Biochemist: The site on this bacterial metallo-beta-lactamase domain-containing protein mixes greasy side chains, acidic groups and a glycine-containing loop. How can a binder cover the hydrophobic parts without leaving polar groups stripped of water and unpaired? Our candidate is a nanobody, numbered sequentially along its chain rather than by an antibody scheme.

The target is: MNISAAITVTPILVADLLVEGEVMPVYVHVIDHPDARVLVDTGMTELHPAVVAAFDPLLYPLSRQDFDVAGIDIVVNTHLHADHCGGNHLFADRPIYVQRRELDDARSEDDYTIREWVNAPGLRYVPVDGELDLLPGVRLVPAPGHTPGTQVVVVETGGRPVVICGDAAVWFGELDEPRTEGQQRIRALDPEKVWLAHEHEPWRPGVGHTEDQGPAEPRDGQGWSTT

The starting binder is: QVKLEESGGGLVQAGGSLRLSCAASGRTFSIIAVGWFRQTPGKERELVAAIQGKTGKLHYADSVKGRFTISRDNAKSTVYLQMNSLKPEDTAVYYCAAVTKIGLWDYWGPGTQVTVSS

Predicted structure:
Amino acid sequence: MNISAAITVTPILVADLLVEGEVMPVYVHVIDHPDARVLVDTGMTELHPAVVAAFDPLLYPLSRQDFDVAGIDIVVNTHLHADHCGGNHLFADRPIYVQRRELDDARSEDDYTIREWVNAPGLRYVPVDGELDLLPGVRLVPAPGHTPGTQVVVVETGGRPVVICGDAAVWFGELDEPRTEGQQRIRALDPEKVWLAHEHEPWRPGVGHTEDQGPAEPRDGQGWSTT
Amino acid sequence: QVKLEESGGGLVQAGGSLRLSCAASGRTFSIIAVGWFRQTPGKERELVAAIQGKTGKLHYADSVKGRFTISRDNAKSTVYLQMNSLKPEDTAVYYCAAVTKIGLWDYWGPGTQVTVSS
């Protein structure tokens, strides 16, 4: 078995958000690699008033699950919105890989995220400039769109890759009909499947979700304006 | 894609009232939540009040509960903040903000000054 075939990805539910009256999950992902265990995004461990007002979340923090925090060797942030970095403080003695642009934006823009979570004491960010070969068969790839500094994780399997995209796509329809540069890059990889942070199941090419595509489009009557 | 514009700020005596308005334009059908934040010099913006788009669910900061009321007029795409029993510590720039996608508050108005004199 080659090293790429031994790599596995496991989703972990870390929150439920209330979005337009519907429950939307938040997943982080563990990569088990022969050389290291990698955690992709960290969820949240506490409530913040701005997050509560927007999403009324129910949290399942990694620190309160049957999860081996000490067993994680490397952290990757796809981006630094609050629901992706709010558990970073649990990993202060581990390297945290994030695009330089994302870190700069999160630290310089007042309304970007929960700044004290990004700047928690003792965090060891490793700023990335562009693509990075993190481990044999695991790459970090810029995927701008959701934020300018969004990155995805590409896992080579010996065949078509598996992608962990964070919020580069928020729902399956954004991969069915890609619009952003990041979404287009993900599709160009011809992945076997894509793990999204906000879907229970991976996206797969050719399977499509021919049912109602995401909660926002067919239900335009949600929010202020209706069709 | 969404534009927010506040109005109604000004100078008022302690114990007085003001009503702030936030007019939304552009792709307003995409708004998940609208809220009011305030900021004093040297401090982070803090949530004051919010209303969720579909459900109408309300949130208030503890410091304003019972004194401030958020409401909306969907026909005008406008959100209001009625501020009663104002105190000098309510003095701040008040910002309207919106959530339009999964992330955090991604659209902001330019802000309106509220000054409460003792």
């Amino acid at each position: 078995m080659n090293i790429s075939a031994a790599i596995t990805v496991t989703p972990i539910l870390v929150a439920d958000l209330l979005v337009e009256g519907e429950v939307m999950p938040v997943y982080v992902h563990v990569i088990d690699h022969p050389d290291a265990r990698v955690l992709v995004d960290t969820g949240m461990t506490e409530l913040h008033p701005a997050v509560v007002a927007a999403f009324d979340p129910l949290l399942y923090p990694l620190s309160r699950q049957d999860f081996d925090v000490a067993g994680i060797d490397i952290v990757v942030n796809t981006h630094l919105h609050a629901d992706h970095c709010g558990g970073n403080h649990l990993f202060a003695d581990r390297p945290i890989y994030v695009q330089r642009r994302e870190l700069d934006d999160a630290r310089s823009e007042d309304d970007y995220t929960i700044r004290e979570w990004v700047n928690a004491p003792g965090l060891r960010y490793v700023p990335v400039d562009g693509e990075l070969d993190l481990l044999p068969g695991v790459r970090l790839v810029p995927a701008p769109g959701h934020t300018p500094g969004t990155q995805v994780v590409v896992v080579e399997t010996g065949g078509r890759p598996v992608v962990i995209c964070g919020d580069a796509a928020v729902w399956f329809g954004e991969l069915d009909e890609p619009r952003t540069e990041g979404q287009q890059r993900i599709r160009a990889l011809d992945p076997e499947k894509v793990w999204l942070a906000h879907e229970h199941e991976p996206w797969r090419p050719g399977v499509g979700h021919t049912e109602d595509q995401g909660p926002a489009e067919p239900r335009d009557g949600q929010g202020w304006s209706t069709t | 894609q969404v534009k927010l514009e506040e109005s109604g700020g000004g100078l008022v005596q302690a114990g007085g009232s003001l009503r702030l308005s936030c007019a939304a334009s552009g792709r307003t059908f995409s708004i998940i939540a609208v809220g009011w934040f305030r900021q004093t010099p040297g401090k982070e913006r803090e949530l004051v009040a919010a209303i969720q788009g579909k459900t109408g669910k309300l949130h208030y900061a503890d410091s304003v509960k019972g004194r401030f009321t958020i409401s909306r007029d969907n026909a005008k795409s406008t959100v209001y903040l009625q501020m009663n029993s104002l105190k000098p510590e309510d003095t701040a720039v008040y910002y309207c903000a919106a959530v339009t996608k999964i992330g955090l508050w991604d659209y902001w108005g330019p802000g309106t000054q509220v000054t409460v004199s003792s």

Structural biologist: All the structures here, and every verdict on whether binding rises, falls or holds, are computed rather than measured. Initially, the binder's CDR1 loop meets target Trp224 and Val19, while CDR3 reaches target Val51, Phe55 and His198. Binder Glu44 and Lys57 form salt bridges with target Arg115 and Asp56, respectively.

Biochemist: Is predicted binding better after Thr28 to Lys and Ser30 to Asn in CDR1, or not?

Structural biologist: Better, yes. Thr28 only grazes the target, whereas the longer Lys28 lies along the target loop from Arg219 to Ser225, sharing a backbone hydrogen bond with Gly221. Asn30 bonds to the backbone of target Ala216, where Ser30 has no lasting partner. Fuller engagement of this loop probably helps, though neither edit can claim sole credit. This mutant becomes the best design so far.

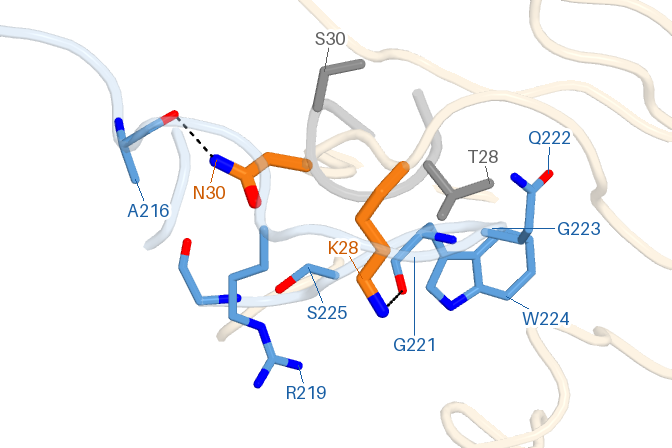
Thr28 to Lys and Ser30 to Asn near target Ala216, Gly221 and Trp224, with old side chains gray, new ones orange and target residues blue. These views use one predicted model apiece and draw its polar contacts as dashes; the discussion ignores those that don't recur across predictions.

Biochemist: Building on that, what do Ala33 to Leu in CDR1 and Lys57 to Arg in CDR2 do to the strength of the complex?

Structural biologist: They are predicted to weaken it greatly. Ala33 sits just beside target Ala53 and Ala54, and Lys57 pairs with target Asp56. The mutant cannot be placed reliably, so its contacts are unknown. Arginine keeps the charge, which makes crowding by leucine a plausible but unproven cause.

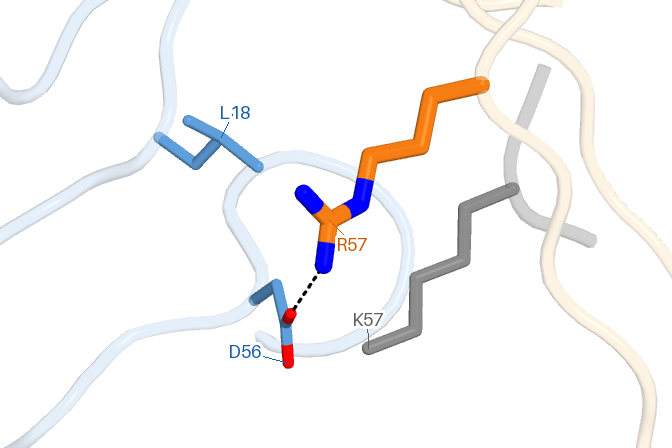
Lys57 to Arg, with target Leu18 and Asp56.

Biochemist: Is Gly26 to Leu with Asn30 to Ser, both in CDR1, an upgrade or a downgrade?

Structural biologist: Neither; a sideways move in predicted binding. Gly26's hydrogen bonds to target Gln222 and Gly223 give way to leucine resting against Trp224, and position 30 loses its bond to target Ala216. New packing may offset the missing bonds. Neither edit is kept.

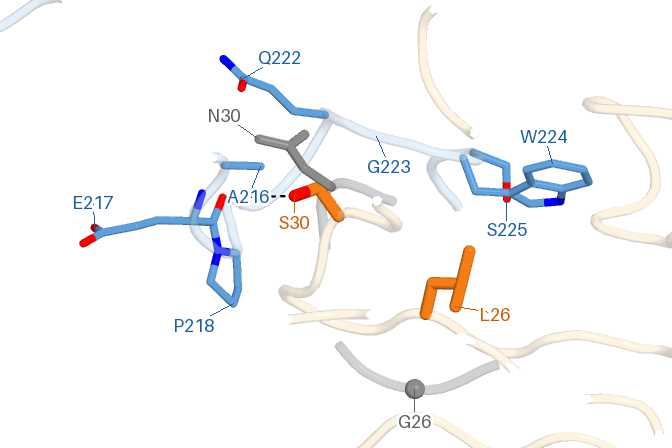
Gly26 to Leu and Asn30 to Ser, with target Ala216, Gly223 and Trp224.

Biochemist: How would you rate Ala33 to Ile together with Lys57 to Thr?

Structural biologist: Very harmful to binding, the prediction says, and no trustworthy arrangement emerges. Threonine cannot replace lysine's salt bridge to target Asp56, and branched isoleucine adds bulk beside the target helix. Both mutants that enlarge binder Ala33 fare badly, but both also replace Lys57, so the causes remain entangled.

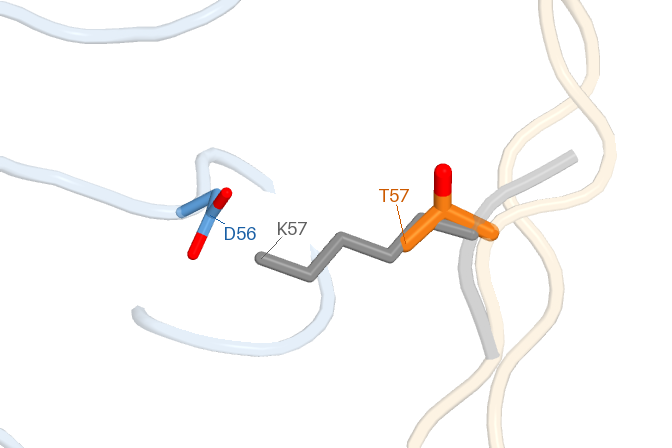
Lys57 to Thr near target Asp56, with the mutant laid onto the earlier design's pose.

Biochemist: If Asn30 to Gly and Ile32 to Met were the only differences from the best design so far, would binding remain the same?

Structural biologist: No, it is expected to fall sharply. Asn30 bonds to target Ala216 and Ile32 nestles against target Val19 and Phe55, but neither replacement holds a contact. The binder shifts, and its Ala24 leaves target Trp224. Glycine loosens a backbone and methionine is more flexible than isoleucine, so CDR1 may lose its shape.

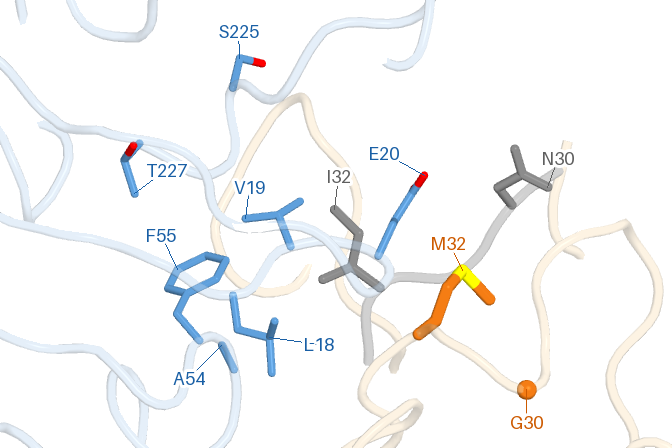
Asn30 to Gly and Ile32 to Met, with target Val19, Glu20 and Phe55.

Biochemist: Does Thr55 to Lys, in CDR2, make binding better, or not?

Structural biologist: Not better; it is predicted to be worse. Thr55 brushes target Leu18 and Gly21, while lysine finds no stable partner. Elsewhere, backbone bonds to target Gly221 and Gly223 disappear. The Leu26 and Ser30 mutant gives those up without penalty, however, so the contacts don't fully explain this.

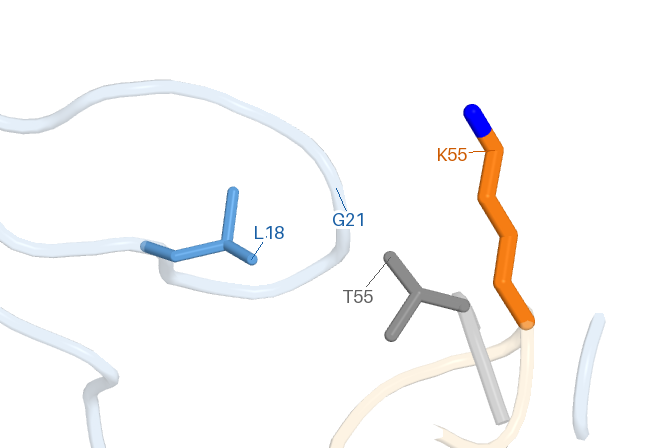
Thr55 to Lys, with target Leu18 and Gly21.

Biochemist: What does Gly26 to Leu, paired with Lys101 to Trp in CDR3, do to the complex?

Structural biologist: It weakens the modelled complex severely. Lys101 hardly reaches target Phe55, whereas tryptophan lies against target His146 and Val170 and hydrogen-bonds to the histidine. Yet the binder moves, and its positions 26 and 28 lose their bonds to the target loop. Contacts gained in one place may cost the fit elsewhere.

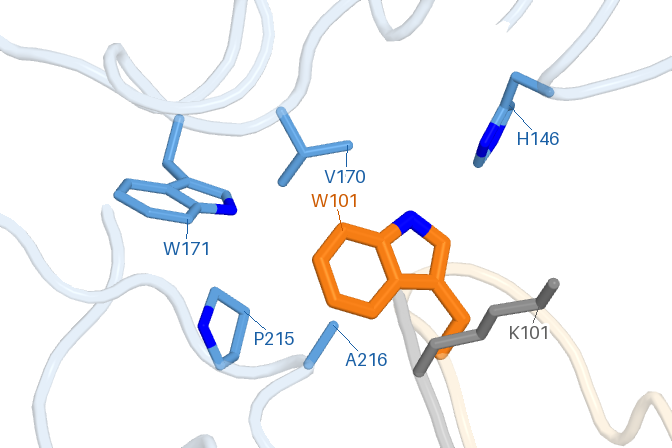
Lys101 to Trp, with target His146, Val170 and Trp171.

Biochemist: Is Gln52 to Trp, in CDR2, an upgrade or a downgrade for binding?

Structural biologist: A large predicted downgrade. Gln52 lightly touches target Leu18 and the stretch from Val52 to Asp56, and with tryptophan there is no dependable bound structure. I infer that those light contacts mark a confined space, too tight for a rigid double ring.

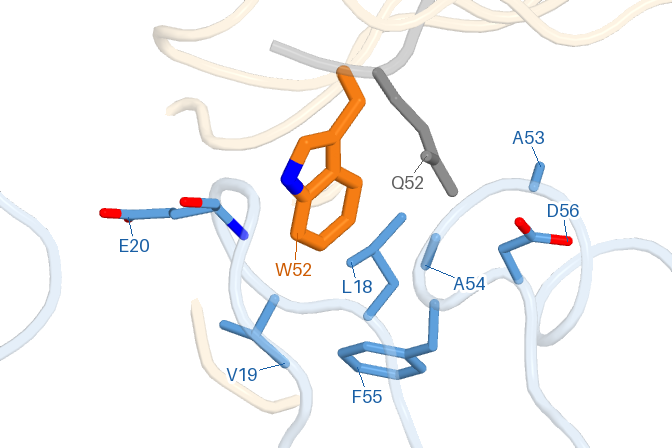
Gln52 to Trp, with target Leu18, Ala53, Phe55 and Asp56.

Biochemist: Rate Leu104 to Trp, in CDR3, as a change to binding.

Structural biologist: Beneficial, according to the prediction. Leucine contacts target Val51 and Thr113. Tryptophan keeps both and extends to target Ala50, His81, Ala82, Tyr112 and Ile114. Its broad ring seems to fill this largely hydrophobic and aromatic recess better, outweighing a lost hydrogen bond between binder Trp108 and target Asp111. Trp104 joins Lys28 and Asn30 in the best design so far.

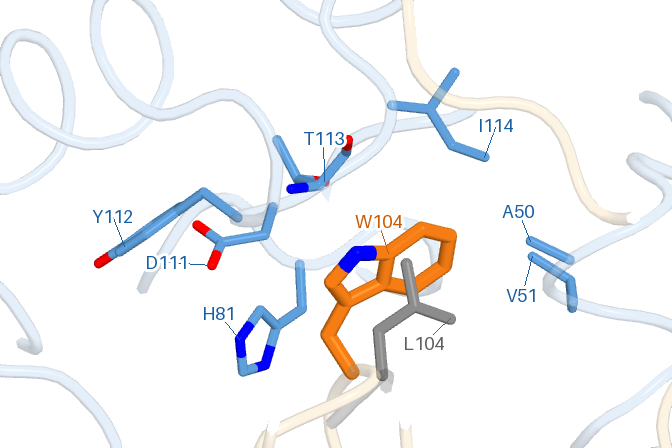
Leu104 to Trp, with target Val51, His81, Tyr112 and Ile114.

Biochemist: With Ile31 to Val in CDR1 as the only difference from that design, would binding stay the same?

Structural biologist: Yes, about the same, as computed. Valine, one carbon shorter, gives up contact with target Thr226 but retains the packing against Trp224 and the backbone bond to Ser225. A smaller branched hydrophobic residue apparently suffices. With nothing gained, Ile31 stays.

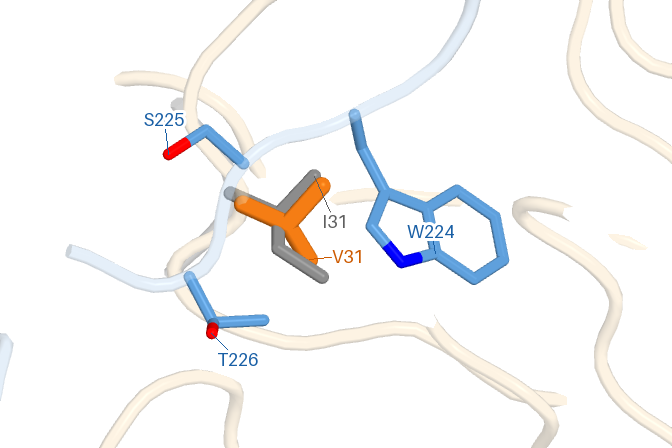
Ile31 to Val, with target Trp224, Ser225 and Thr226.

Biochemist: Is binding better after Phe29 to Ser, also in CDR1?

Structural biologist: Not better; it is predicted to be essentially unchanged. Phe29 rests on target Gly223 and Trp224, with backbone bonds to Gly223 and Ser225, while serine only skims that loop. Binder Asn30 gains a hydrogen bond to target Glu20, which may compensate. The edit is not carried forward.

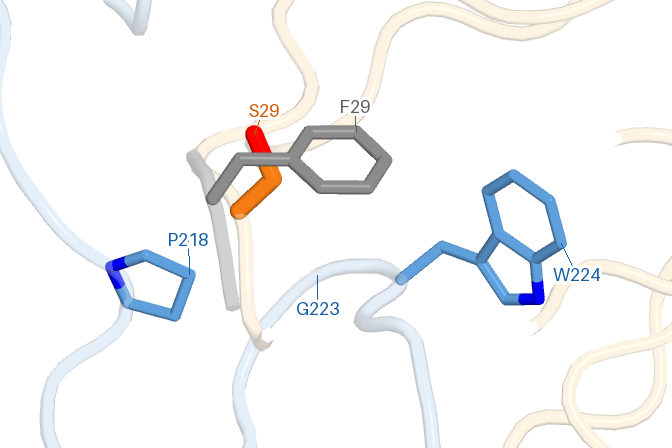
Phe29 to Ser, with target Pro218, Gly223 and Trp224.

Biochemist: What do Val34 to Pro in CDR1 and Gly53 to Asp in CDR2 do to binding strength?

Structural biologist: They greatly reduce it in the model. Proline still touches target Trp224, as valine does, and aspartate bonds to the backbone of target Ser225 and Thr226, where glycine makes little contact. But CDR1 loses backbone bonds to target Gly221 and Gly223. Adding proline and removing glycine both restrict backbone geometry, so either could distort the binder.

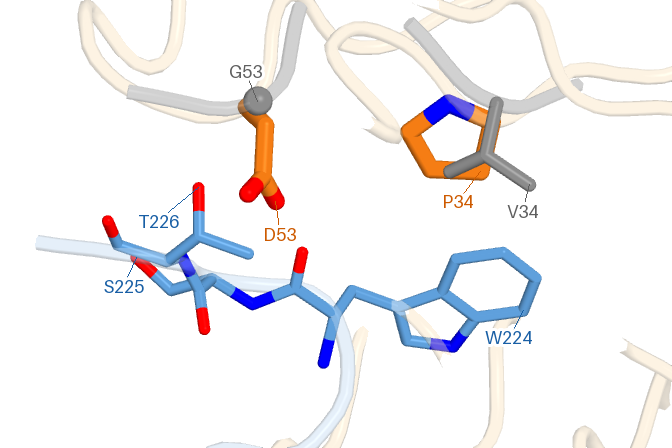
Val34 to Pro and Gly53 to Asp, with target Trp224, Ser225 and Thr226.

Biochemist: Upgrade or downgrade for Phe29 to Met?

Structural biologist: Neither; predicted binding holds roughly level, and Phe29 stays. Methionine keeps the backbone bond to target Gly223 but loses the one to Ser225 and the packing on Trp224. Together with the serine mutant, this suggests that the ring at position 29 is dispensable.

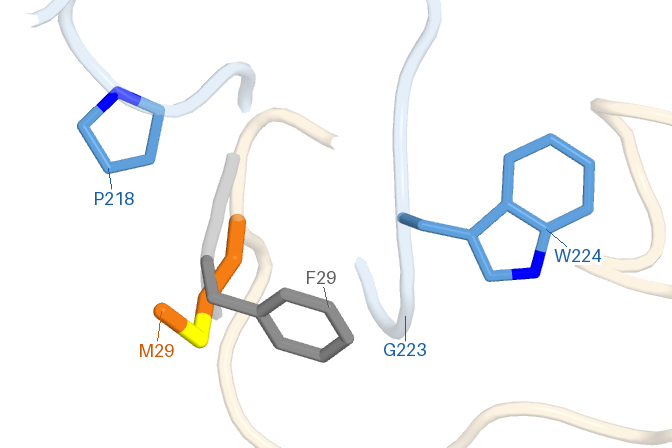
Phe29 to Met, with target Pro218, Gly223 and Trp224.

Biochemist: How does Ile31 to Glu rate?

Structural biologist: Very harmful to predicted binding. Isoleucine lies against target Trp224 and Thr226, but glutamate ends up loosely beside target Glu20 and Gly21 as the binder repositions. Since valine is tolerated, the likely problem is the cost of pulling a charged group out of water onto a hydrophobic surface.

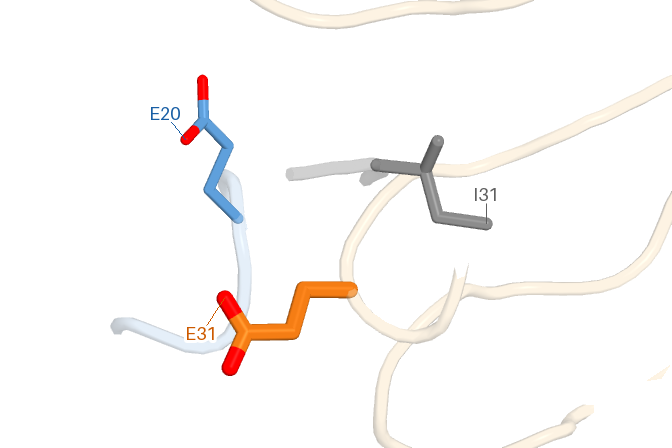
Ile31 to Glu near target Glu20, with the old binder laid onto the new pose.

Biochemist: If Val99 to Trp in CDR3 were the only edit to the best design so far, would binding remain the same?

Structural biologist: No, a steep decrease is predicted. Valine sits against target Phe55, and the mutant has no reliable placement from which to read contacts. Presumably valine already fills the available room and tryptophan overcrowds it.

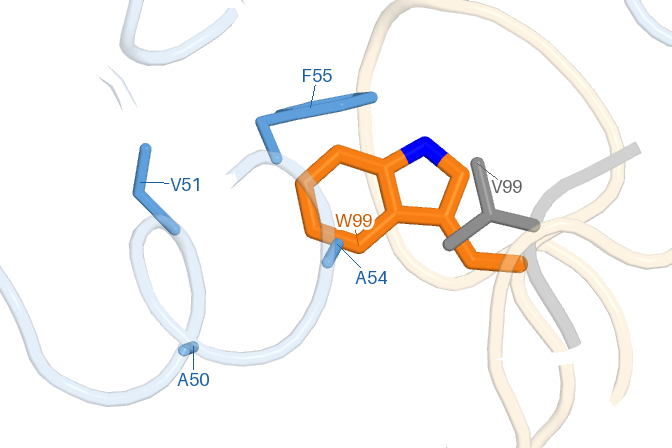
Val99 to Trp, with target Val51, Ala54 and Phe55.

Biochemist: Is binding better after Gln52 to Arg and Trp104 to Leu, or not?

Structural biologist: It is predicted to be far worse. In the best design so far, Gln52 bonds to the backbone of target Ala53, and arginine adds bonds to target Val52 and Ala54. Leucine, though, retains only target Thr113 among tryptophan's partners, and CDR1 loses its backbone bonds to target Gly223. Undoing the gain at position 104 probably contributes, but arginine's own effect cannot be separated out.

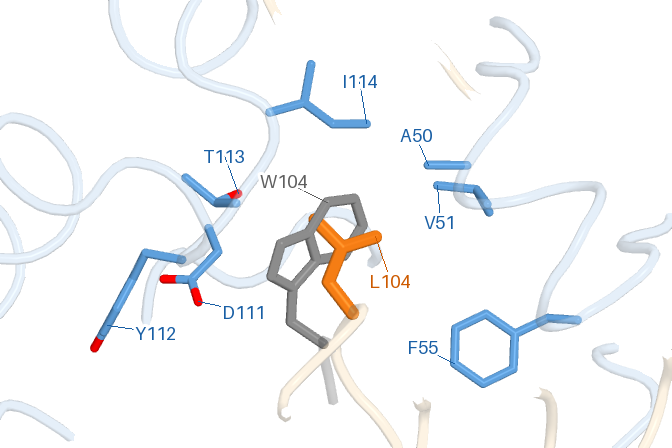
Trp104 to Leu, with target Val51, Tyr112, Thr113 and Ile114.

Biochemist: Which design comes out best overall?

Structural biologist: The one carrying Thr28 to Lys, Ser30 to Asn and Leu104 to Trp. It is predicted to bind far better than the start, with a confidently modelled interface.

Its sequence is: QVKLEESGGGLVQAGGSLRLSCAASGRKFNIIAVGWFRQTPGKERELVAAIQGKTGKLHYADSVKGRFTISRDNAKSTVYLQMNSLKPEDTAVYYCAAVTKIGWWDYWGPGTQVTVSS

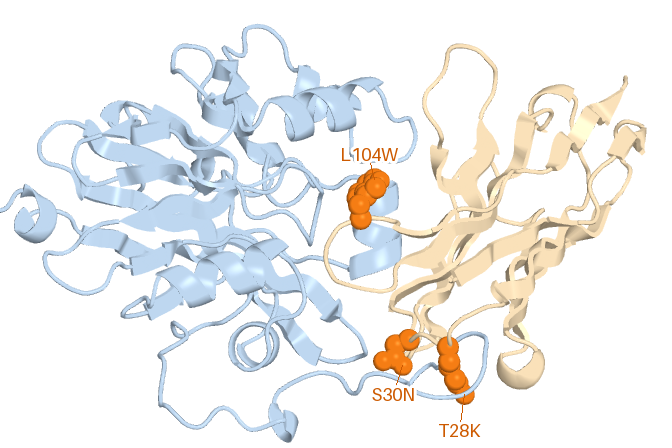
The whole final complex, with the target pale blue, the binder pale orange and side chains that differ from the start as orange spheres.

Biochemist: So what does this target want from a binder?

Structural biologist: The predictions favor a broad aromatic side chain at binder position 104, between target Val51, His81 and Tyr112. They also favor Lys28 and Asn30, as a pair, along the target loop around Gly221. Position 31 suits a branched hydrophobic residue against target Trp224, while position 29 is permissive. The best design keeps hydrophobic Ile32, Val99 and Ile102 around target Phe55, and the salt bridges from binder Glu44 and Lys57, though no mutant isolates those bridges.

On the binder, the predictions argue against glutamate at 31, lysine at 55, and tryptophan at 52 or 99. Paired edits suggest, less firmly, keeping Ala33 small and leaving Ile32, Val34, Gly53 and Lys101 alone. Added bulk appears to pay only where the target has room for it and the rest of the binder can stay in place.